Designing a minibinder against chorismate mutase

The binder covers a mostly helical surface of chorismate mutase from Oscillospiraceae, where hydrophobic side chains lie among charged ones, many of them arginines and lysines. The structures and binding changes described here come from computation, and none is an experimental observation.

Target sequence: MQELDKLRLELDVIDEQIVTLFEQRMAISTRMGVLKNEGGIQVWNEAREAAKVRNREKMLRDRSLTAYVDKLFETILELSRQRQEEQQDR

Starting binder, 73 residues: SSSEEDEKKREEIRKEFYAVGEKYKGNELVQDNYEDAKDIMEGLKSVENARFLYNSFKDSAEKVEAIQAKRAQ

Structure prediction before any mutation:
Amino acid sequence: MQELDKLRLELDVIDEQIVTLFEQRMAISTRMGVLKNEGGIQVWNEAREAAKVRNREKMLRDRSLTAYVDKLFETILELSRQRQEEQQDR
Amino acid sequence: SSSEEDEKKREEIRKEFYAVGEKYKGNELVQDNYEDAKDIMEGLKSVENARFLYNSFKDSAEKVEAIQAKRAQ
């Protein structure tokens, strides 16, 4: 078995963990959307979203990944916002 | 009335919630979560949901601090 094949299998295991955590995170987003709807609160605040991405950068030990984690959480936060908006009254 | 009692309960829960936010004011990740939770807390009409949010935020703040301590060694 070649080294690349072993690394591919390792990525598959990690990807399953990522998907599991993503589902858990999105379920929380659903709950947040319900609570915000009950309170009449806006789902989106751009300044707060930027602060959230910066706080995720601070979790990194490997600083070479800063731009990667920024893109990742910009997308995750956008998807969270969309899920929360789905819980709003029309 | 029960409506006035519910508002007093929500006010007391909010006071405890703000105290937790103050306790962690030096923790940027907790403060980020606090600001989101605060917006929700101030709009909630249900005592049950206010209590749930308060307990959830408090528990989250403690867990975030523990994770950060573990990563720092």
């Amino acid at each position: 078995m070649q080294e690349l094949d072993k690394l591919r299998l390792e990525l598959d295991v990690i990807d399953e963990q990522i998907v599991t955590l993503f589902e858990q995170r999105m379920a929380i987003s659903t709950r947040m959307g319900v609570l915000k709807n009950e309170g009449g609160i806006q789902v989106w605040n751009e300044a707060r979203e930027a602060a959230k991405v910066r706080n995720r950068e601070k979790m990194l030990r490997d600083r070479s990944l800063t731009a990667y984690v920024d893109k990742l959480f910009e997308t995750i936060l956008e998807l969270s916002r969309q899920r929360q908006e789905e819980q709003q009254d029309r | 009335s029960s409506s006035e009692e519910d508002e007093k309960k929500r006010e007391e829960i909010r006071k405890e919630f703000y105290a937790v936010g103050e306790k962690y004011k030096g923790n940027e990740l907790v403060q980020d979560n606090y600001e989101d939770a605060k917006d929700i807390m101030e709009g909630l009409k249900s005592v049950e949901n206010a209590r749930f949010l308060y307990n959830s935020f408090k528990d989250s703040a403690e867990k975030v601090e523990a994770i950060q301590a573990k990563r720092a060694q």

At the start, the binder's second helix supplies most of the interface. Its Glu28, Asp36 and Asp39 form salt bridges with basic target residues, while Leu29 and Ile40 add hydrophobic packing. Asn49 and Arg71 reach the target from the third helix. Each trial mutates the working design, meaning the best binder so far, and is compared with it.

Trial 1. What does glutamate in place of Asp39 do?

Result: Predicted affinity holds steady, and the mutation is not kept. Either acid at this second-helix position forms a salt bridge with the target's Arg48. The longer glutamate also reaches target Ile41, without evident benefit here.

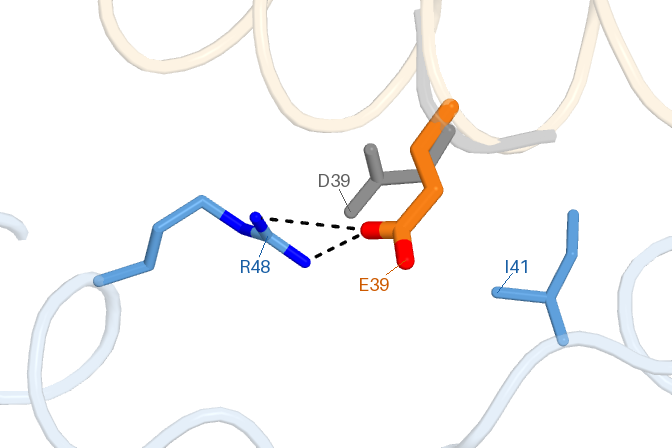
Glutamate in place of Asp39 near target Ile41 and Arg48, with the old side chain gray, the new one orange and target residues blue. The close-ups each come from a single predicted structure, whose polar contacts are dashed; the text follows the consensus of the predictions, so the two can differ.

Trial 2. How does the binder fare with glutamine in place of Glu28 and histidine in place of Asp36?

Result: It comes out behind in the prediction and is set aside. On the second helix, Glu28 pairs with target Lys58, and Asp36 with target Arg48 and Lys52. The variant cannot be placed reliably, so its contacts are unknown. Removing negative charge opposite a basic patch is a plausible cause, but neither mutation is tested alone.

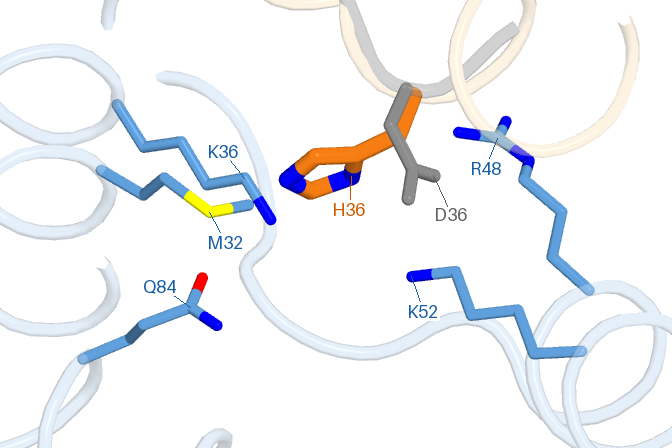
Histidine in place of Asp36, overlaid on the earlier design's pose, with target Met32, Lys36, Arg48, Lys52 and Gln84.

Trial 3. What about isoleucine in place of Leu29 and asparagine in place of Asp39?

Result: The prediction is about level, so neither is kept. Isoleucine rests against target Asn55 and Met59 as leucine does. Asn39 gives up the salt bridge to target Arg48, but the binder's Asp32 gains one with that arginine, which may compensate.

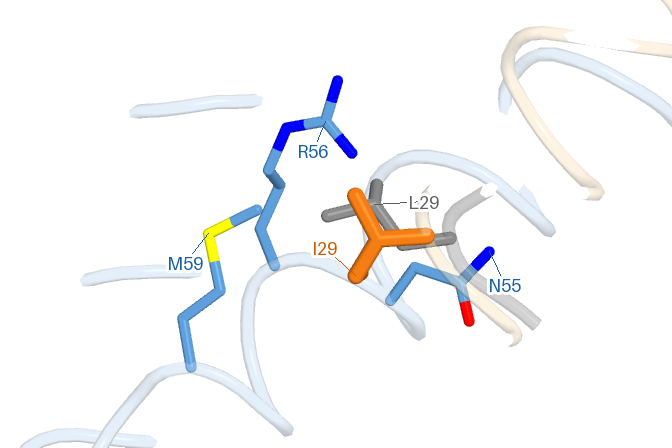
Isoleucine in place of Leu29, beside target Asn55, Arg56 and Met59.

Trial 4. What happens with tryptophan in place of Phe52?

Result: Predicted affinity rises, and Trp52 joins the working design. From the third helix, phenylalanine only grazes target Arg31, whereas tryptophan lies against both Arg31 and Leu35. Its larger ring probably spans a gap, covering the leucine and the nonpolar stem of the arginine.

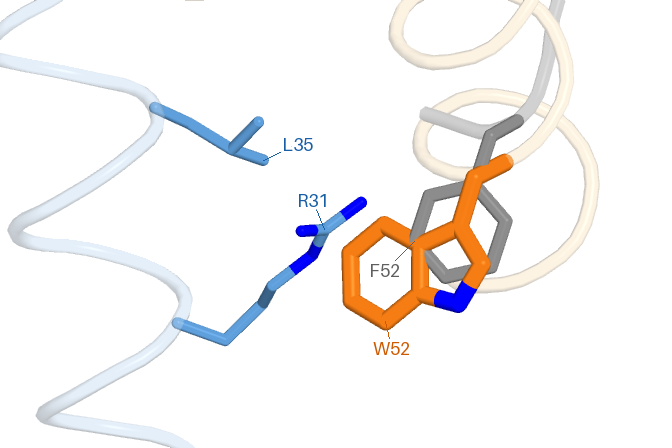
Tryptophan in place of Phe52, with target Arg31 and Leu35.

Trial 5. What follows from histidine in place of Gly43 and asparagine in place of Asp59?

Result: Predicted binding is much the same, and the working design stands. Gly43, at the end of the second helix, skims target Glu38 and Gly39, while histidine settles against target Gly39 and Ile41. Binder position 59, on the third helix, makes no lasting contact with either side chain.

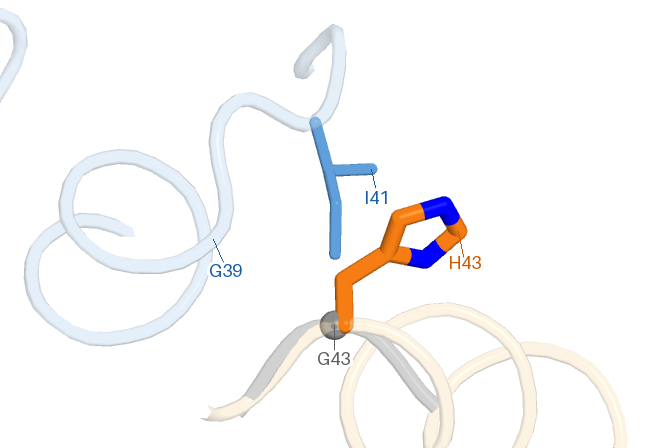
Histidine in place of Gly43, with target Gly39 and Ile41.

Trial 6. How about methionine in place of Leu29 and phenylalanine in place of Leu44?

Result: This is a poorer predicted binder, so both leucines stay. Leu29 normally meets target Asn55 and Met59, and Leu44, in a loop, meets target Leu35 and Glu38. No dependable pose emerges for the variant. Both replacements are hydrophobic, so shape may be the difficulty, though it cannot be traced to either position.

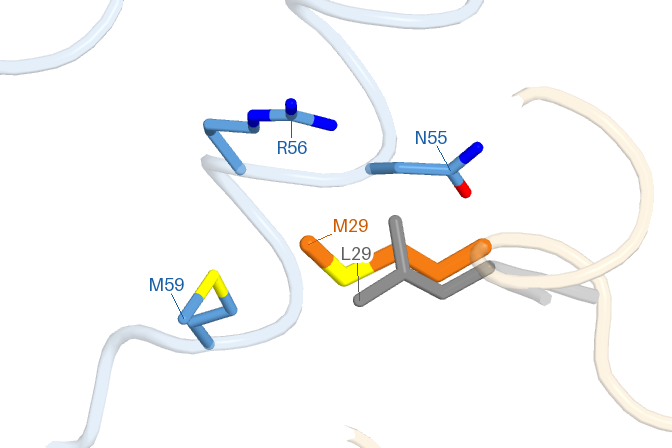
Methionine in place of Leu29, with target Asn55, Arg56 and Met59.

Trial 7. What does histidine in place of Gly43 do by itself?

Result: It roughly ties with the working design in the prediction and is not adopted here. Histidine again lies against target Gly39 and Ile41, and the binder's Asp32 gains a salt bridge to target Lys52. Added contacts need not bring stronger predicted binding.

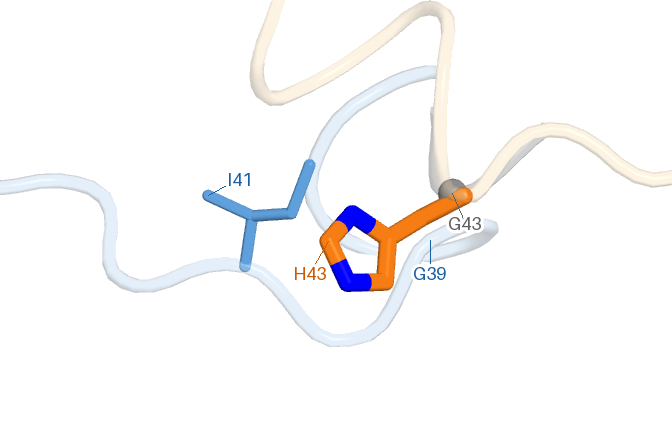
Target Gly39 and Ile41 beside histidine in place of the binder's Gly43.

Trial 8. What if histidine in place of Gly43 comes with phenylalanine in place of Ser56?

Result: The pair comes out far ahead in the prediction, and both mutations are carried forward. His43 makes the same contacts as before. On the third helix, Ser56 has no stable partner, but phenylalanine reaches target Ile28 and Met32. Since histidine alone changes little, the gain points to Phe56, whose ring probably shields these hydrophobic residues from water.

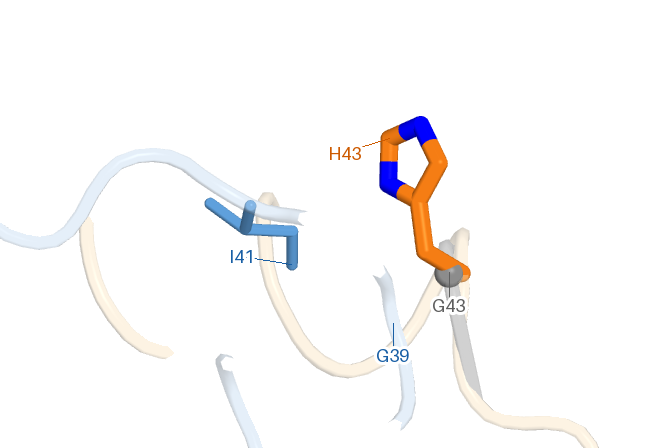
Histidine in place of Gly43, shown with the target's Gly39 and Ile41.

Trial 9. What comes of alanine in place of Glu35 and arginine in place of Lys45?

Result: Predicted affinity hardly moves, and neither is retained. Binder position 35, on the second helix, only brushes target Arg48 either way. In the loop, Arg45 keeps the hydrogen bond from its backbone to target Glu38 and adds one to that residue's backbone. Meanwhile, the binder's Asp32 trades its salt bridge with target Lys52 for a hydrogen bond with target Asn55.

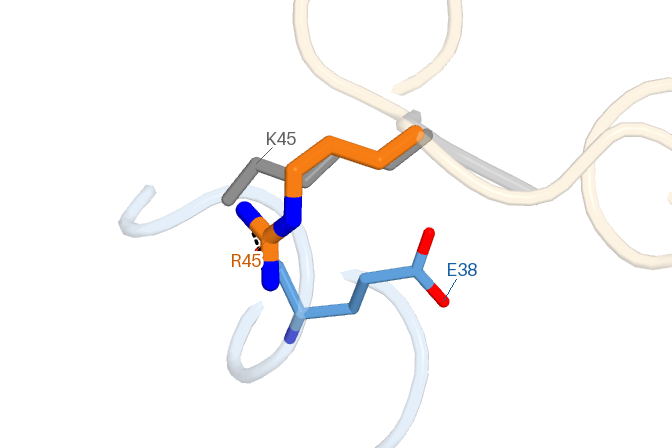
Arginine in place of Lys45, with target Glu38.

Trial 10. How does alanine in place of Asp39 compare?

Result: The two designs are about even in the prediction, and aspartate stays. In the present working design, Asp39 only grazes target Ile41, as does alanine, so there seems little to lose. The salt bridge from the binder's Asp32 to target Lys52 disappears without apparent cost.

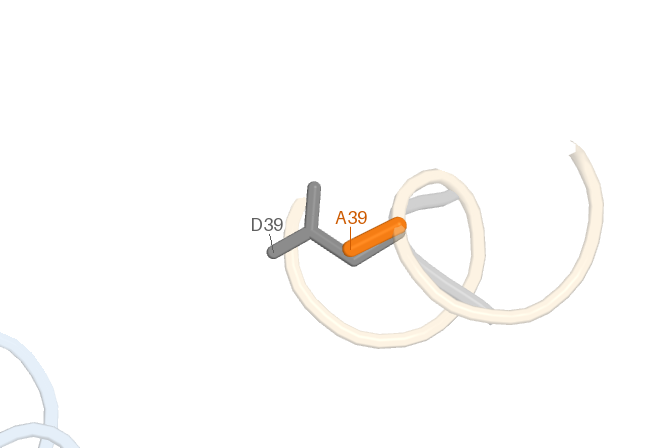
Alanine in place of Asp39, with no target residue near enough to draw.

Trial 11. What is the effect of alanine in place of Ser46?

Result: Predicted binding is essentially unchanged, and serine remains. This loop residue hydrogen-bonds to target Glu38 through its backbone. Alanine does the same, which probably explains why the hydroxyl is dispensable.

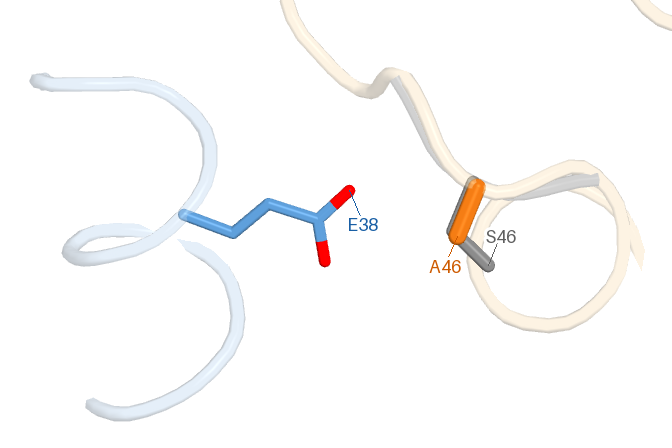
Alanine in place of Ser46, beside target Glu38.

Trial 12. What about asparagine in place of Asp32?

Result: The complex is predicted to be about as stable, and the mutation is dropped. From the second helix, Asp32 forms salt bridges with target Arg48 and Lys52. Neutral asparagine only skims these and target Ala51 and Asn55, while the binder's Leu29 gains packing against Asn55. The bridges may be worth little overall because pairing charges also costs them contact with water.

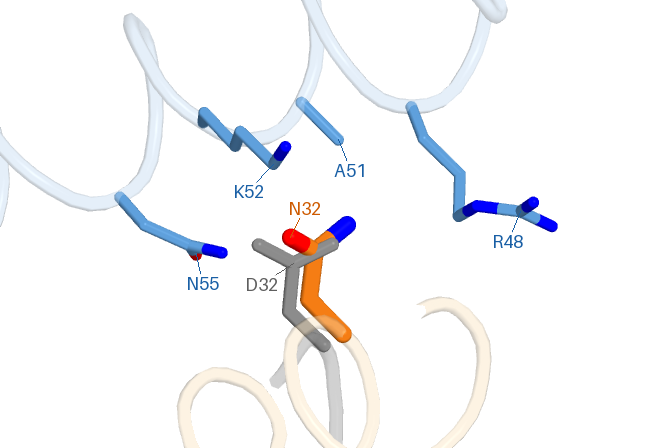
Asparagine in place of Asp32, with target Arg48, Ala51, Lys52 and Asn55.

Trial 13. What happens with isoleucine in place of Phe56?

Result: Predicted affinity falls sharply, so Phe56 stays. The ring's packing against target Ile28 and Met32 is lost, and isoleucine finds no lasting contact. Although hydrophobic, it is shorter and branches close to the backbone, so it probably cannot reach the patch.

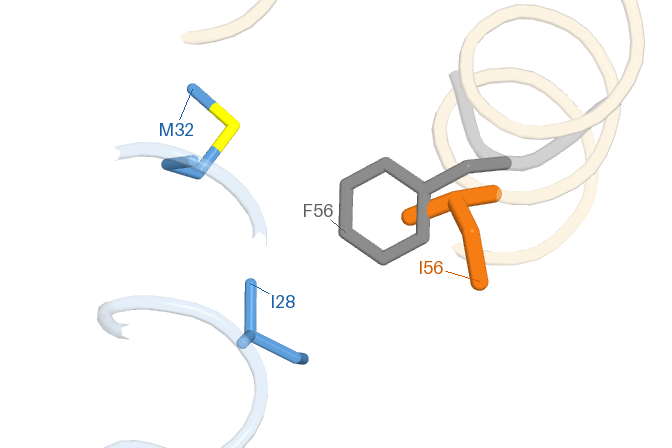
Isoleucine in place of Phe56, with target Ile28 and Met32.

Trial 14. What does tyrosine in place of Asn49 do?

Result: It is predicted to destabilize the complex and is not kept. Asn49, on the third helix, lies against target Leu35 and hydrogen-bonds to target Glu38. Tyrosine spreads over target Arg31, Val34, Leu35 and Glu38 but loses that bond. A compact polar group seems to suit this spot better than a bulky ring.

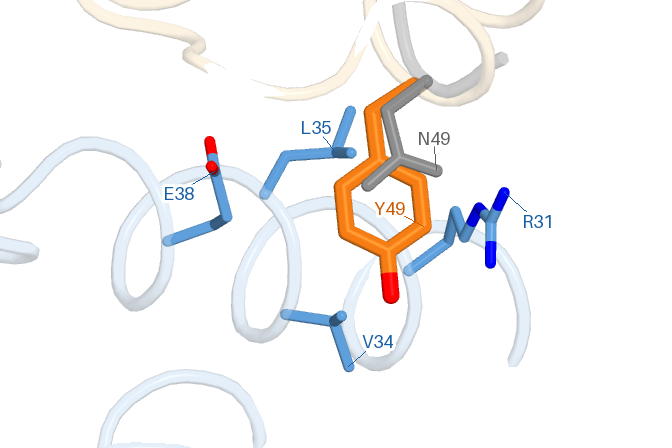
Tyrosine in place of Asn49, with target Arg31, Val34, Leu35 and Glu38.

Trial 15. How does the binder fare with glutamate in place of Asp39 and leucine in place of Val64?

Result: It is a better predicted binder and becomes the working design. Glu39 rests against target Ile41, which aspartate only grazes, and the binder's Leu29 and Asp36 gain packing with target Asn55 and Arg48, respectively. Position 64, on the third helix, has no persistent target contact either way, though leucine generally favors helices more than valine does. Glutamate alone makes no clear difference in the earlier design of trial 1, and leucine is not tested alone, so the credit remains unassigned.

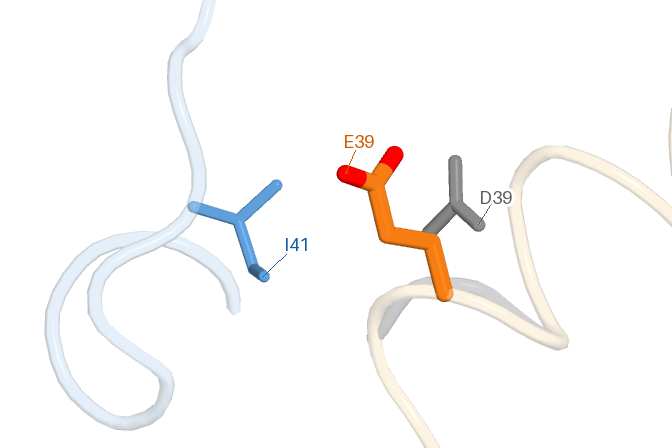
Glutamate in place of Asp39, with target Ile41.

Trial 16. What follows from alanine in place of Ser3 and proline in place of His43?

Result: The prediction shows no real change, and the working design stands. Position 3, on the first helix, does not engage the target. Proline meets target Gly39 and Ile41 as histidine does, so that contact does not require histidine. The binder's Asp36 loses its packing against target Arg48 with no clear penalty.

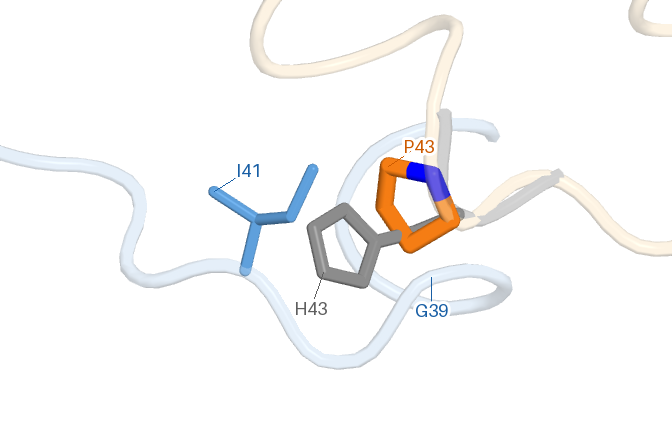
Proline in place of His43, with target Gly39 and Ile41.

Trial 17. What comes of glutamine in place of Arg51 and leucine in place of Phe56?

Result: The variant comes out behind in the prediction and is discarded. Neither side chain at third-helix position 51 holds a target contact. Leu56 only brushes target Ile28 and misses Met32. The binder's Ile40 picks up target Met32, but its Leu53 loses target Leu35. Loss of the ring is the likelier cause, in line with trial 13, although the mutations are not separated.

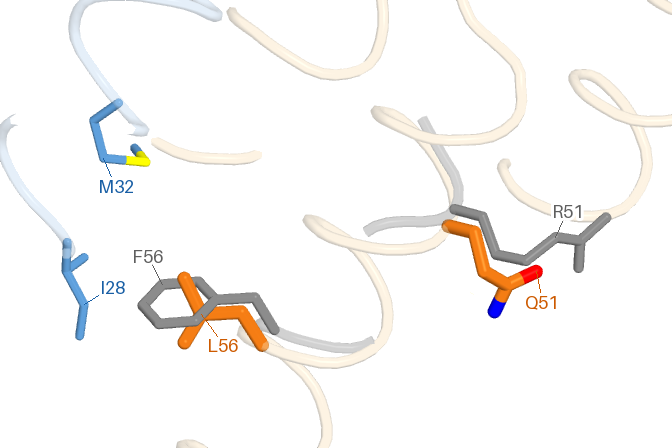
Leucine in place of Phe56 and glutamine in place of Arg51, with target Ile28 and Met32.

The best design overall is that of trial 15, a far better predicted binder than the start, with a confidently modelled interface. It carries glutamate in place of Asp39, histidine in place of Gly43, tryptophan in place of Phe52, phenylalanine in place of Ser56 and leucine in place of Val64.

Final sequence: SSSEEDEKKREEIRKEFYAVGEKYKGNELVQDNYEDAKEIMEHLKSVENARWLYNFFKDSAEKLEAIQAKRAQ

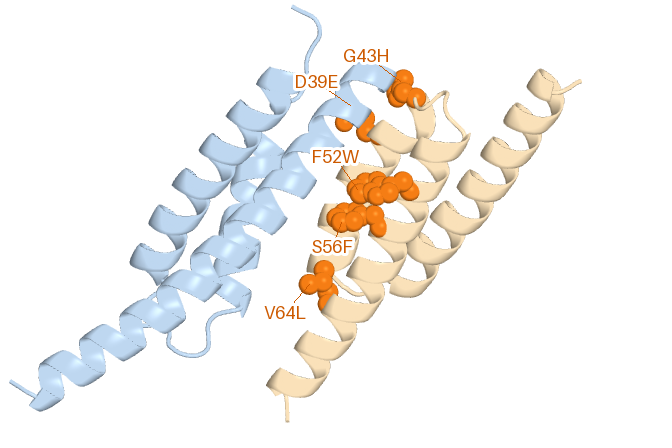
The whole final complex, with the target pale blue, the binder pale orange and the side chains that differ from the start as orange spheres.

What does this target want from a binder? Above all, the predictions favor large aromatic side chains on the third helix: tryptophan at 52 against target Arg31 and Leu35, and phenylalanine at 56 against target Ile28 and Met32. The binder's Ile40, Leu44 and Leu53 complete the hydrophobic cover of target Leu35. Nearby, target Glu38 takes hydrogen bonds from the binder's compact Asn49 and from the loop backbone at 45 and 46.

Along the second helix, the favored design sets acids at 28 and 36 opposite target Lys58, Arg48 and Lys52, with leucine at 29 against target Asn55 and Met59. Glutamate at 39 and leucine at 64 are favored as a pair, while binder positions 32, 35, 43, 45 and 46 tolerate the replacements tried. The predictions argue against a smaller or aliphatic side chain at 56, tyrosine at 49, removing the acids at 28 and 36 together, and combining methionine at 29 with phenylalanine at 44.